# Editing a minibinder against an Elioraea winged helix-turn-helix transcriptional regulator

Target sequence: MDVSTLDAQAEAAAALLKSLANPVRLKILCALVEGERSVGALAERAGVRETVVSQHLMRLRAEGLVKNRRVATTVYYAITEGPALGVLEALHEAFCRPEQAPRR

Starting minibinder: GEEEEREKKENLFDFLENNEEILDILDKLKKDYEELLERLDEIEEEDFESEEERKVYRIFKRSLIEFFGSGGNNIEDFFEYLMEQVLAQ

Structure prediction before any mutation:
């Protein structure tokens, strides 16, 4: 591994960690680990306005963490396949599940 | 280069995240362009603490006027336009 490759990997990892250090982005990513969702569904799940979700999605997309796809008039977002997904799945398991209560 | 583009993106992201009330302007998009312009006029550059914020605000304001003044009405498309404008500086 040359120095250029190591630097690029370190920058990608740092960007992921910085993205995860925002509670709204964490909520968005947790919802997306569970499946593809529209901006409206993400806003409802995260408890914030759609414009707030949209600006966070712009960042996440620019960082390569999410992708979108248009179906008719609706835009859906999903987590990009790649090494970050495993990290996000672990975070989802540890921090993003709803409060656990005994249920049938 | 790539480092300069990364810094410009981070400045944009930080601006929007640290000034969430600016996003209230976008919430007023429902075909009321004159109200949007009035809301923009209420914000003074001196209200921002840093020159980096003021630079991003200037790009944001110009981008809003250009995009919505030309008949744009989609917030997702506006954010893509805004990113392009930030990187072109």
């Amino acid at each position: 591994m040359d120095v250029s490759t190591l630097d690029a990997q370190a920058e990608a990892a740092a960007a992921l960690l910085k993205s995860l250090a925002n509670p709204v982005r964490l909520k968005i990513l947790c919802a997306l680990v569970e499946g593809e969702r529209s901006v409206g569904a993400l806003a409802e799940r995260a408890g914030v306005r759609e414009t707030v979700v949209s600006q966070h999605l712009m960042r996440l997309r620019a960082e390569g963490l999410v992708k979108n796809r248009r179906v008719a008039t609706t835009v859906y977002y999903a987590i990009t396949e790649g090494p970050a997904l495993g990290v996000l799945e672990a975070l989802h398991e540890a921090f993003c599940r709803p409060e656990q209560a005994p249920r049938r | 280069g790539e480092e300069e583009e990364r810094e410009k993106k981070e400045n944009l992201f930080d601006f929007l995240e640290n000034n969430e009330e600016i996003l209230d302007i976008l919430d007023k998009l429902k075909k009321d362009y004159e109200e949007l312009l009035e809301r923009l006029d209420e914000i003074e550059e001196e209200d921002f603490e840093s020159e980096e914020e003021r630079k991003v605000y200037r790009i944001f304001k110009r981008s809003l006027i250009e995009f919505f003044g030309s008949g744009g009405n989609n917030i997702e498309d506006f954010f893509e336009y805004l990113m392009e404008q930030v990187l072109a500086q």

All structures and binding outcomes here are computed predictions, not measurements.

## F13->W/D24->E/E76->F

Binder F13 rests on target M58, R59 and A62, D24 forms a salt bridge with target R49, and E76 hydrogen-bonds to target S54 and Y77. Under this variant, predicted binding is strongly disfavoured relative to the baseline, the starting design. No reliable complex emerges. Phenylalanine cannot make E76's hydrogen bonds, although the other edits may also contribute.

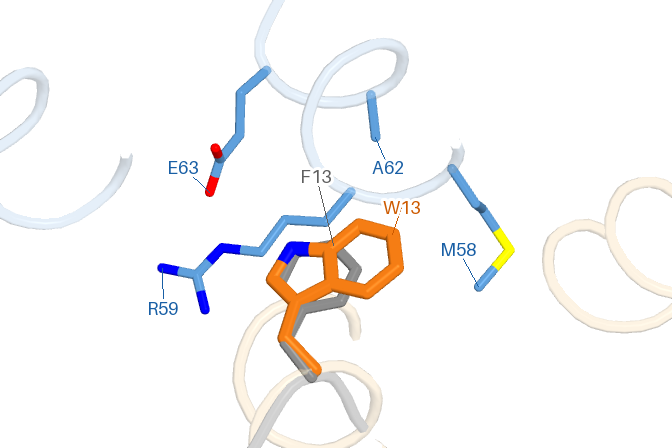
F13->W beside target M58, R59 and A62, with the old side chain gray, the new one orange and target residues blue. Only one of the repeated predictions is pictured each time, with dashes for its possible hydrogen bonds; the description keeps to bonds found in a majority of the models.

## E10->W/E20->W/M83->L

Binder E10 pairs with target K18 and R59, E20 makes a backbone hydrogen bond to target R49, and M83 touches target M58. Predicted affinity sinks far below the baseline. The binder's placement becomes uncertain, perhaps because bulky tryptophans suit these charged surroundings poorly.

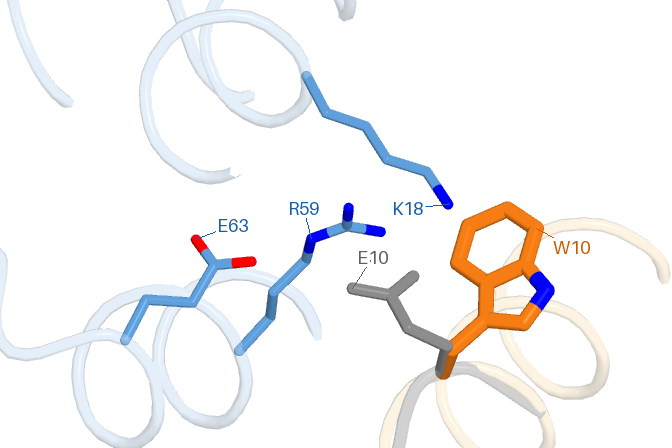
E10->W overlaid on the earlier pose, near target K18, R59 and E63.

## L16->F/E53->D/F79->M/M83->A

Binder L16 lies against target Q55, F79 against target S54, Q55 and M58, and M83 against target M58; E53 has no lasting partner. These edits yield a binder expected to grip much less firmly. With no dependable structure to inspect, one possibility is that losing the ring and shortening M83 leave target M58 poorly covered.

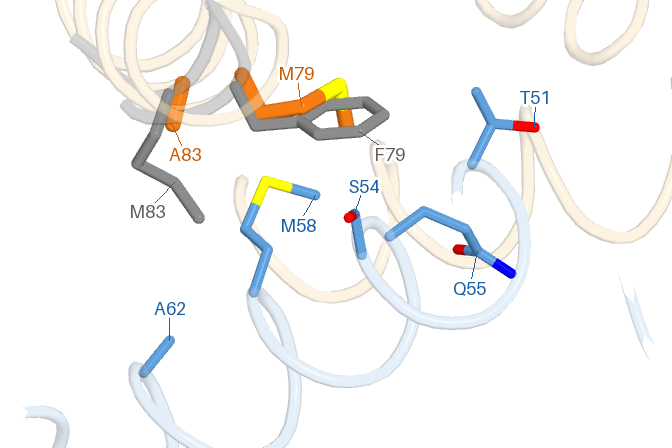
F79->M/M83->A overlaid on the earlier pose, near target S54, Q55 and M58.

## D14->R/E17->L/D24->M

Binder D14 grazes target K18 and R59, E17 forms salt bridges with target R25 and R59, and D24 pairs with target R49. The modelled interaction is heavily disfavoured, and no credible arrangement is found. Every edit removes an acid facing positive residues, and the new arginine may add repulsion.

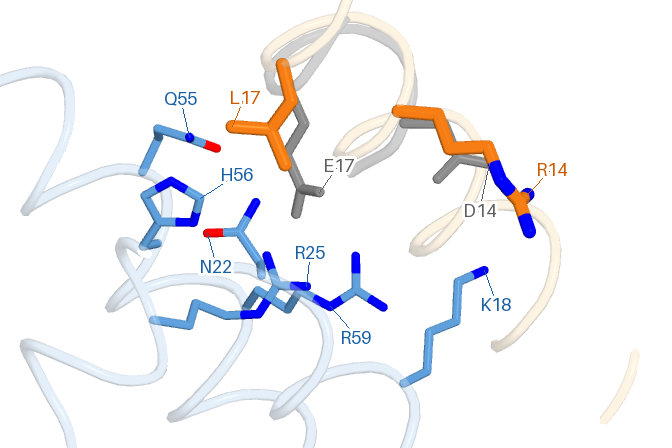
D14->R/E17->L overlaid on the earlier pose, near target K18, R25 and R59.

## R6->K/E20->N/L23->F/F79->Q

Binder R6 brushes target E11, and E20's backbone bonds to target R49. L23 contacts target T51, V52 and Q55, beside F79 on target S54, Q55 and M58. Computed affinity falls far below the baseline, with no settled binding mode. Enlarging L23 while making F79 polar plausibly spoils the fit around target Q55.

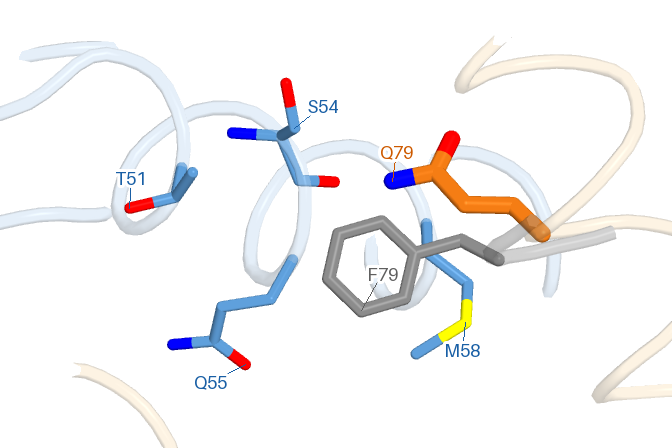
F79->Q overlaid on the earlier pose, near target T51, S54, Q55 and M58.

## D27->W/D77->Q/M83->I

Binder D27 pairs with target R49 and hydrogen-bonds to target T51, D77 pairs with target R70, and M83 meets target M58. The resulting binder is predicted to hold far less firmly and cannot be placed reliably. Neither tryptophan nor glutamine can form a salt bridge, which may account for the loss.

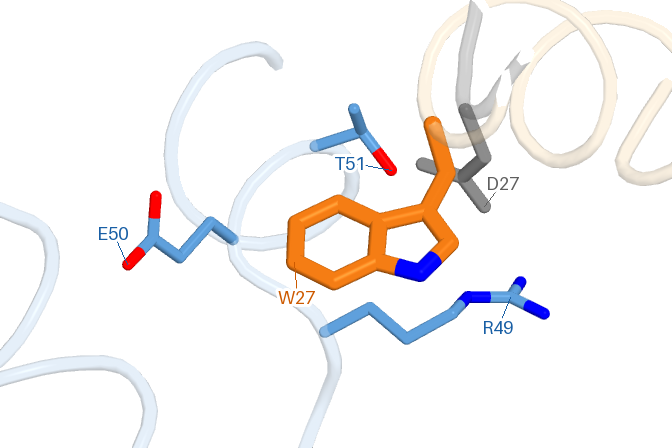
D27->W beside target R49, E50 and T51.

## E10->Q/S63->T/N74->D/Y81->V

Binder E10 pairs with target K18 and R59 but also sits near the like-charged target E63. S63, Y81 and the loop residue N74 make no persistent target contact. Under this variant, the predicted interaction is favoured, and all four edits enter the baseline.

D74 forms a salt bridge with target R70, while Q10 only skims target R59. Binder E76 gains packing on target V39, and D27 loses its packing on target R49. T63 and V81 still lack partners. The new charge pair and relief of repulsion may outweigh E10's lost bridges, but no edit is isolated.

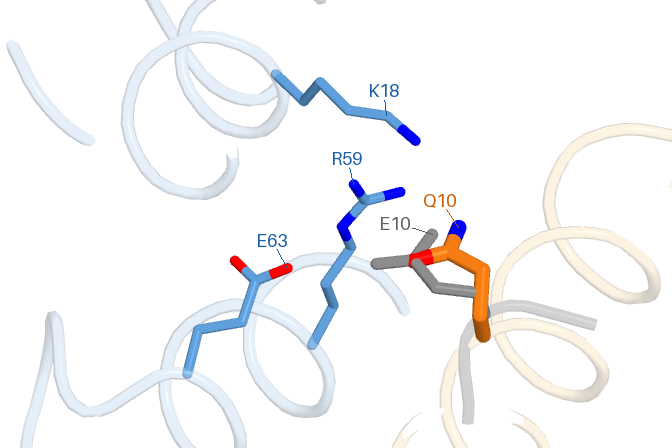
E10->Q beside target K18, R59 and E63.

## D74->I/E76->N/F79->L

Binder D74 pairs with target R70. E76 lies against target V39, V75 and Y77, hydrogen-bonding to target S54 and Y77, while F79 covers target S54, Q55 and M58. Predicted affinity drops far below the baseline.

I74 loses its partner, N76 retains only the bond to target S54, and L79 keeps the ring's neighbours. Binder D27's salt bridge also disappears, although K30 gains one with target E50. Isoleucine's lack of charge and asparagine's shorter reach probably weaken the hold on the target's strands.

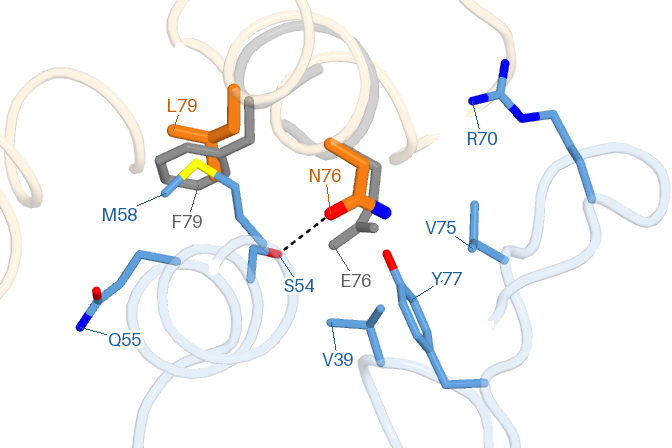
E76->N/F79->L among target V39, S54, Q55, M58 and Y77.

## L12->M/E17->D/L23->F/D74->N

Binder L12 touches target M58, E17 bridges target R25 and R59, L23 contacts target T51, V52 and Q55, and D74 pairs with target R70. The edits yield a much weaker predicted grip and no trustworthy complex. Aspartate may be too short to span E17's partners, and reverting to N74 removes a charge.

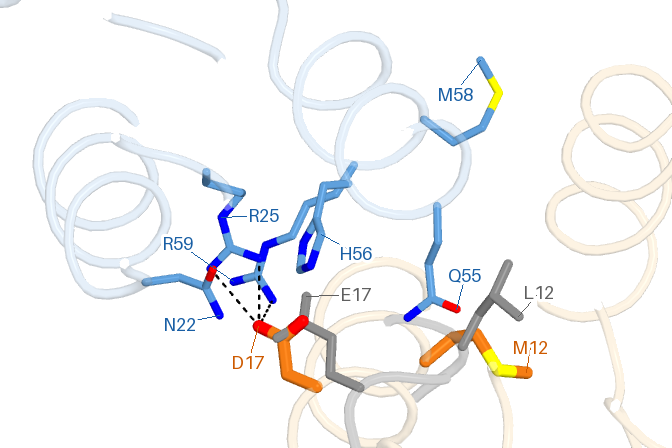
L12->M/E17->D near target R25, H56, M58 and R59.

## L12->V/L23->R/D74->E/E76->Q

Binder L12 and L23 lie along the target helix bearing T51, Q55 and M58. D74 pairs with target R70, and E76 bonds to target S54 and Y77. Binding is sharply disfavoured in the prediction, which leaves the geometry unresolved. Arginine at 23 brings positive charge to an already basic surface, one possible cause among several.

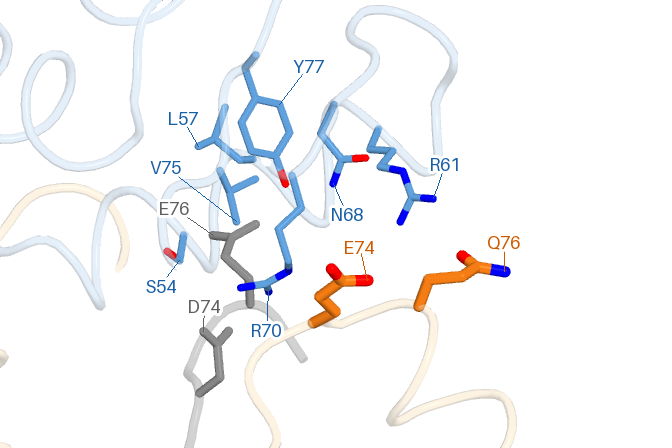
D74->E/E76->Q overlaid on the earlier pose, near target S54, R70 and Y77.

## R6->Y/L12->A/D74->E

Binder R6 now has no regular partner, L12 meets target M58, and D74 pairs with target R70. Expected affinity lands far below the baseline, without a convincing bound structure. Alanine offers less nonpolar surface, and the longer glutamate may misplace the loop's charge.

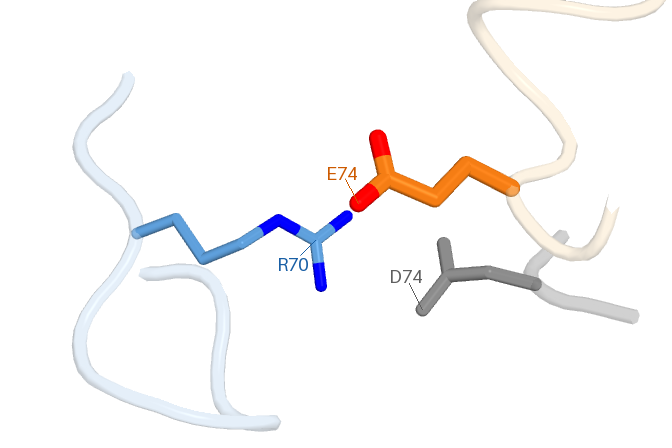
D74->E overlaid on the earlier pose, near target R70.

## N11->K/L12->F/L29->F/D41->E

Of these binder residues, only L12 consistently touches the target, at M58. The variant is modelled to grip much less firmly than the baseline. F12 still meets target M58, the other edited residues remain without partners, and binder E76 loses contact with target V39. So small a change in contacts does not explain the drop.

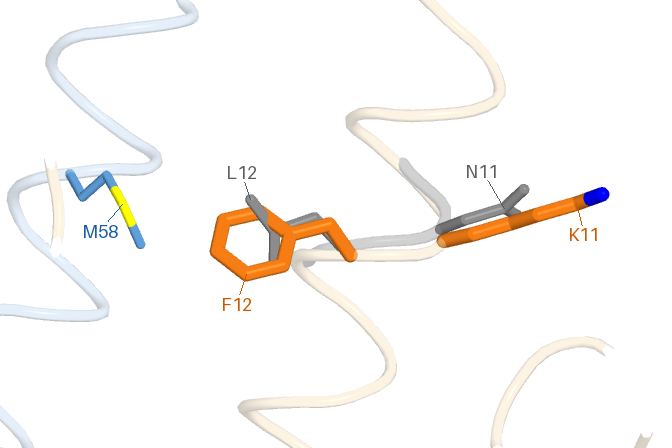
N11->K/L12->F with target M58.

## L29->F/E35->K/L37->I

Binder L29, in helix 2, and E35 and L37, in helix 3, make no sustained target contact. Under this variant, the predicted interaction is strongly favoured, and all three edits join the baseline.

The new residues also stay clear of the target. Binder F79 gains packing on target T51, D27 trades its salt bridge with target R49 for packing, and L23 leaves target V52. The edits may adjust how the binder's helices sit, but the contacts do not account for the size of the gain. L29->F also appears in the preceding, much weaker prediction, so it cannot take the credit alone.

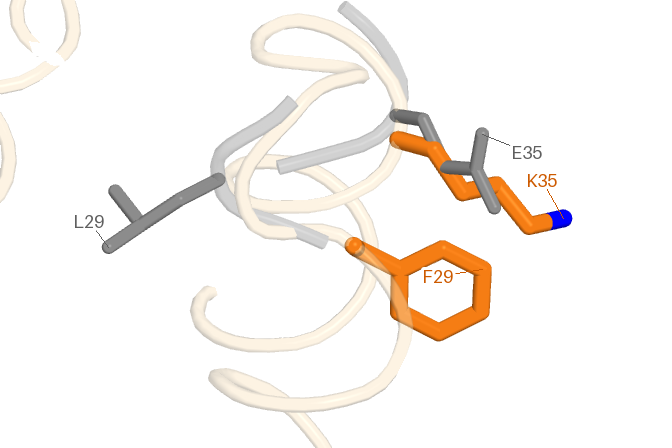
L29->F/E35->K with the old binder overlaid on the new pose and no target residue near enough to draw.

## D27->L/D74->E/F79->Y

Binder D27 touches target R49 and hydrogen-bonds to target T51, D74 pairs with target R70, and F79 rests on target T51, S54, Q55 and M58. Computed affinity sinks far beneath the baseline, and the docking is unreliable. Leucine cannot keep D27's hydrogen bond, and tyrosine's hydroxyl may fit poorly.

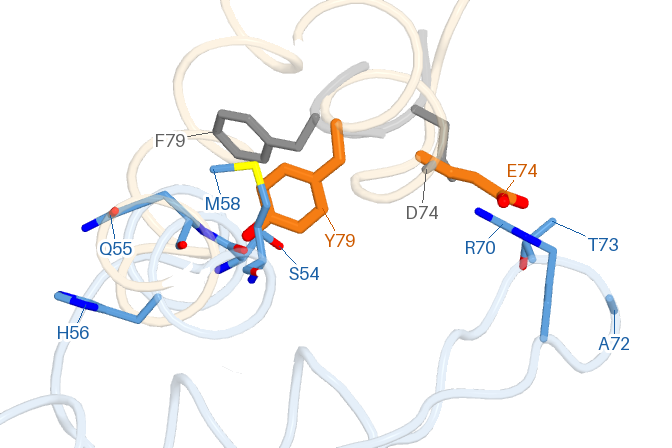
D74->E/F79->Y overlaid on the earlier pose, near target S54, Q55, M58 and R70.

## L12->E/E17->L/D77->Q/F79->Y

Binder L12 and F79 both contact target M58, E17 bridges target R25 and R59, and D77 pairs with target R70. These edits give a far looser predicted hold and no well-defined complex. They put polar groups at nonpolar contacts and remove charges facing arginines, probably a mismatch on both counts.

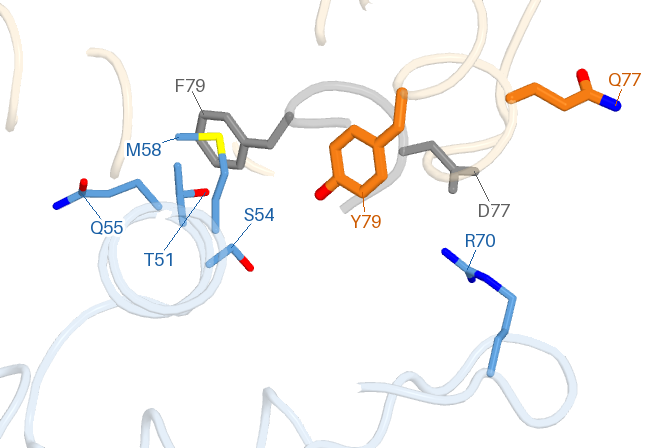
D77->Q/F79->Y overlaid on the earlier pose, near target Q55, M58 and R70.

## K9->G/E17->D/L26->N/F79->N

Binder K9 just reaches target A62, E17 bridges target R25 and R59, and L26 and F79 both lean on target T51. The computed interaction is greatly disfavoured, with the binder's position in doubt. Glycine may loosen helix 1, while the asparagines give up hydrophobic packing.

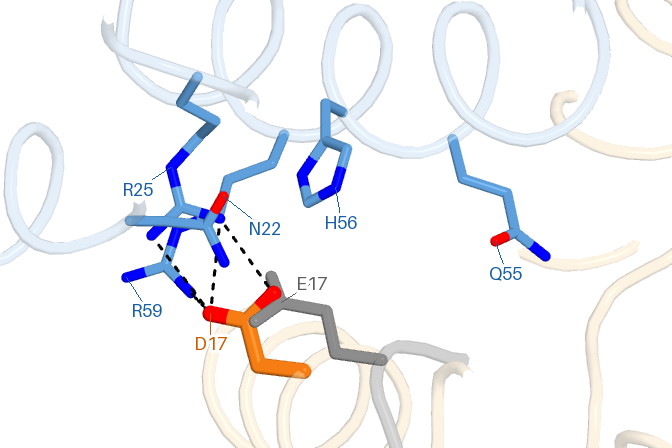
E17->D beside target R25, H56 and R59.

## The final design and what the target wants

The best design carries E10->Q/L29->F/E35->K/L37->I/S63->T/N74->D/Y81->V and is predicted, with a confidently modelled interface, to bind far better than the start.

Final sequence: GEEEEREKKQNLFDFLENNEEILDILDKFKKDYEKLIERLDEIEEEDFESEEERKVYRIFKRTLIEFFGSGGNDIEDFFEVLMEQVLAQ

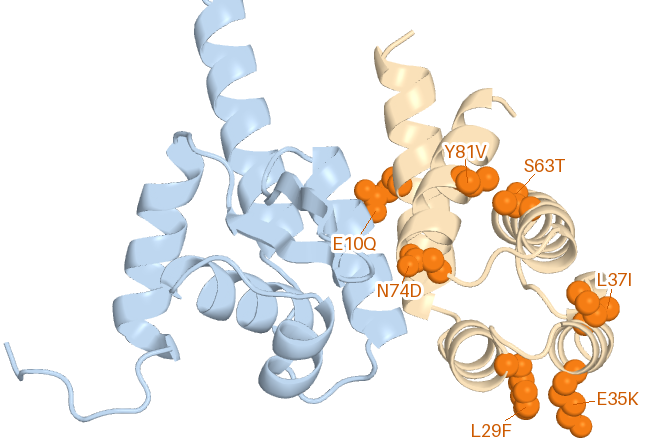
The final complex, with the target pale blue, the binder pale orange and side chains that differ from the start as orange spheres.

The predictions favour hydrophobic side chains along the target helix bearing T51, Q55 and M58: binder L12, F13, L16, L23, L26, F79 and M83, with I75 alongside. Around them, they favour acids facing arginines: binder E17 for target R25 and R59, D24 for target R49, D74 and D77 for target R70, and E80 for target R61. Binder D27 supplies a hydrogen bond to target T51, and E76 reaches target S54 and Y77. Neutral glutamine is accommodated at binder position 10, where glutamate lay close to target E63.

The predictions argue against neutralising the remaining interface acids, changing their length, or resizing the hydrophobic contacts and making them polar. Because every variant combines edits, these are trends rather than verdicts on single residues. Positions away from the interface also deserve attention, since the large predicted gain comes from edits with no steady target contact.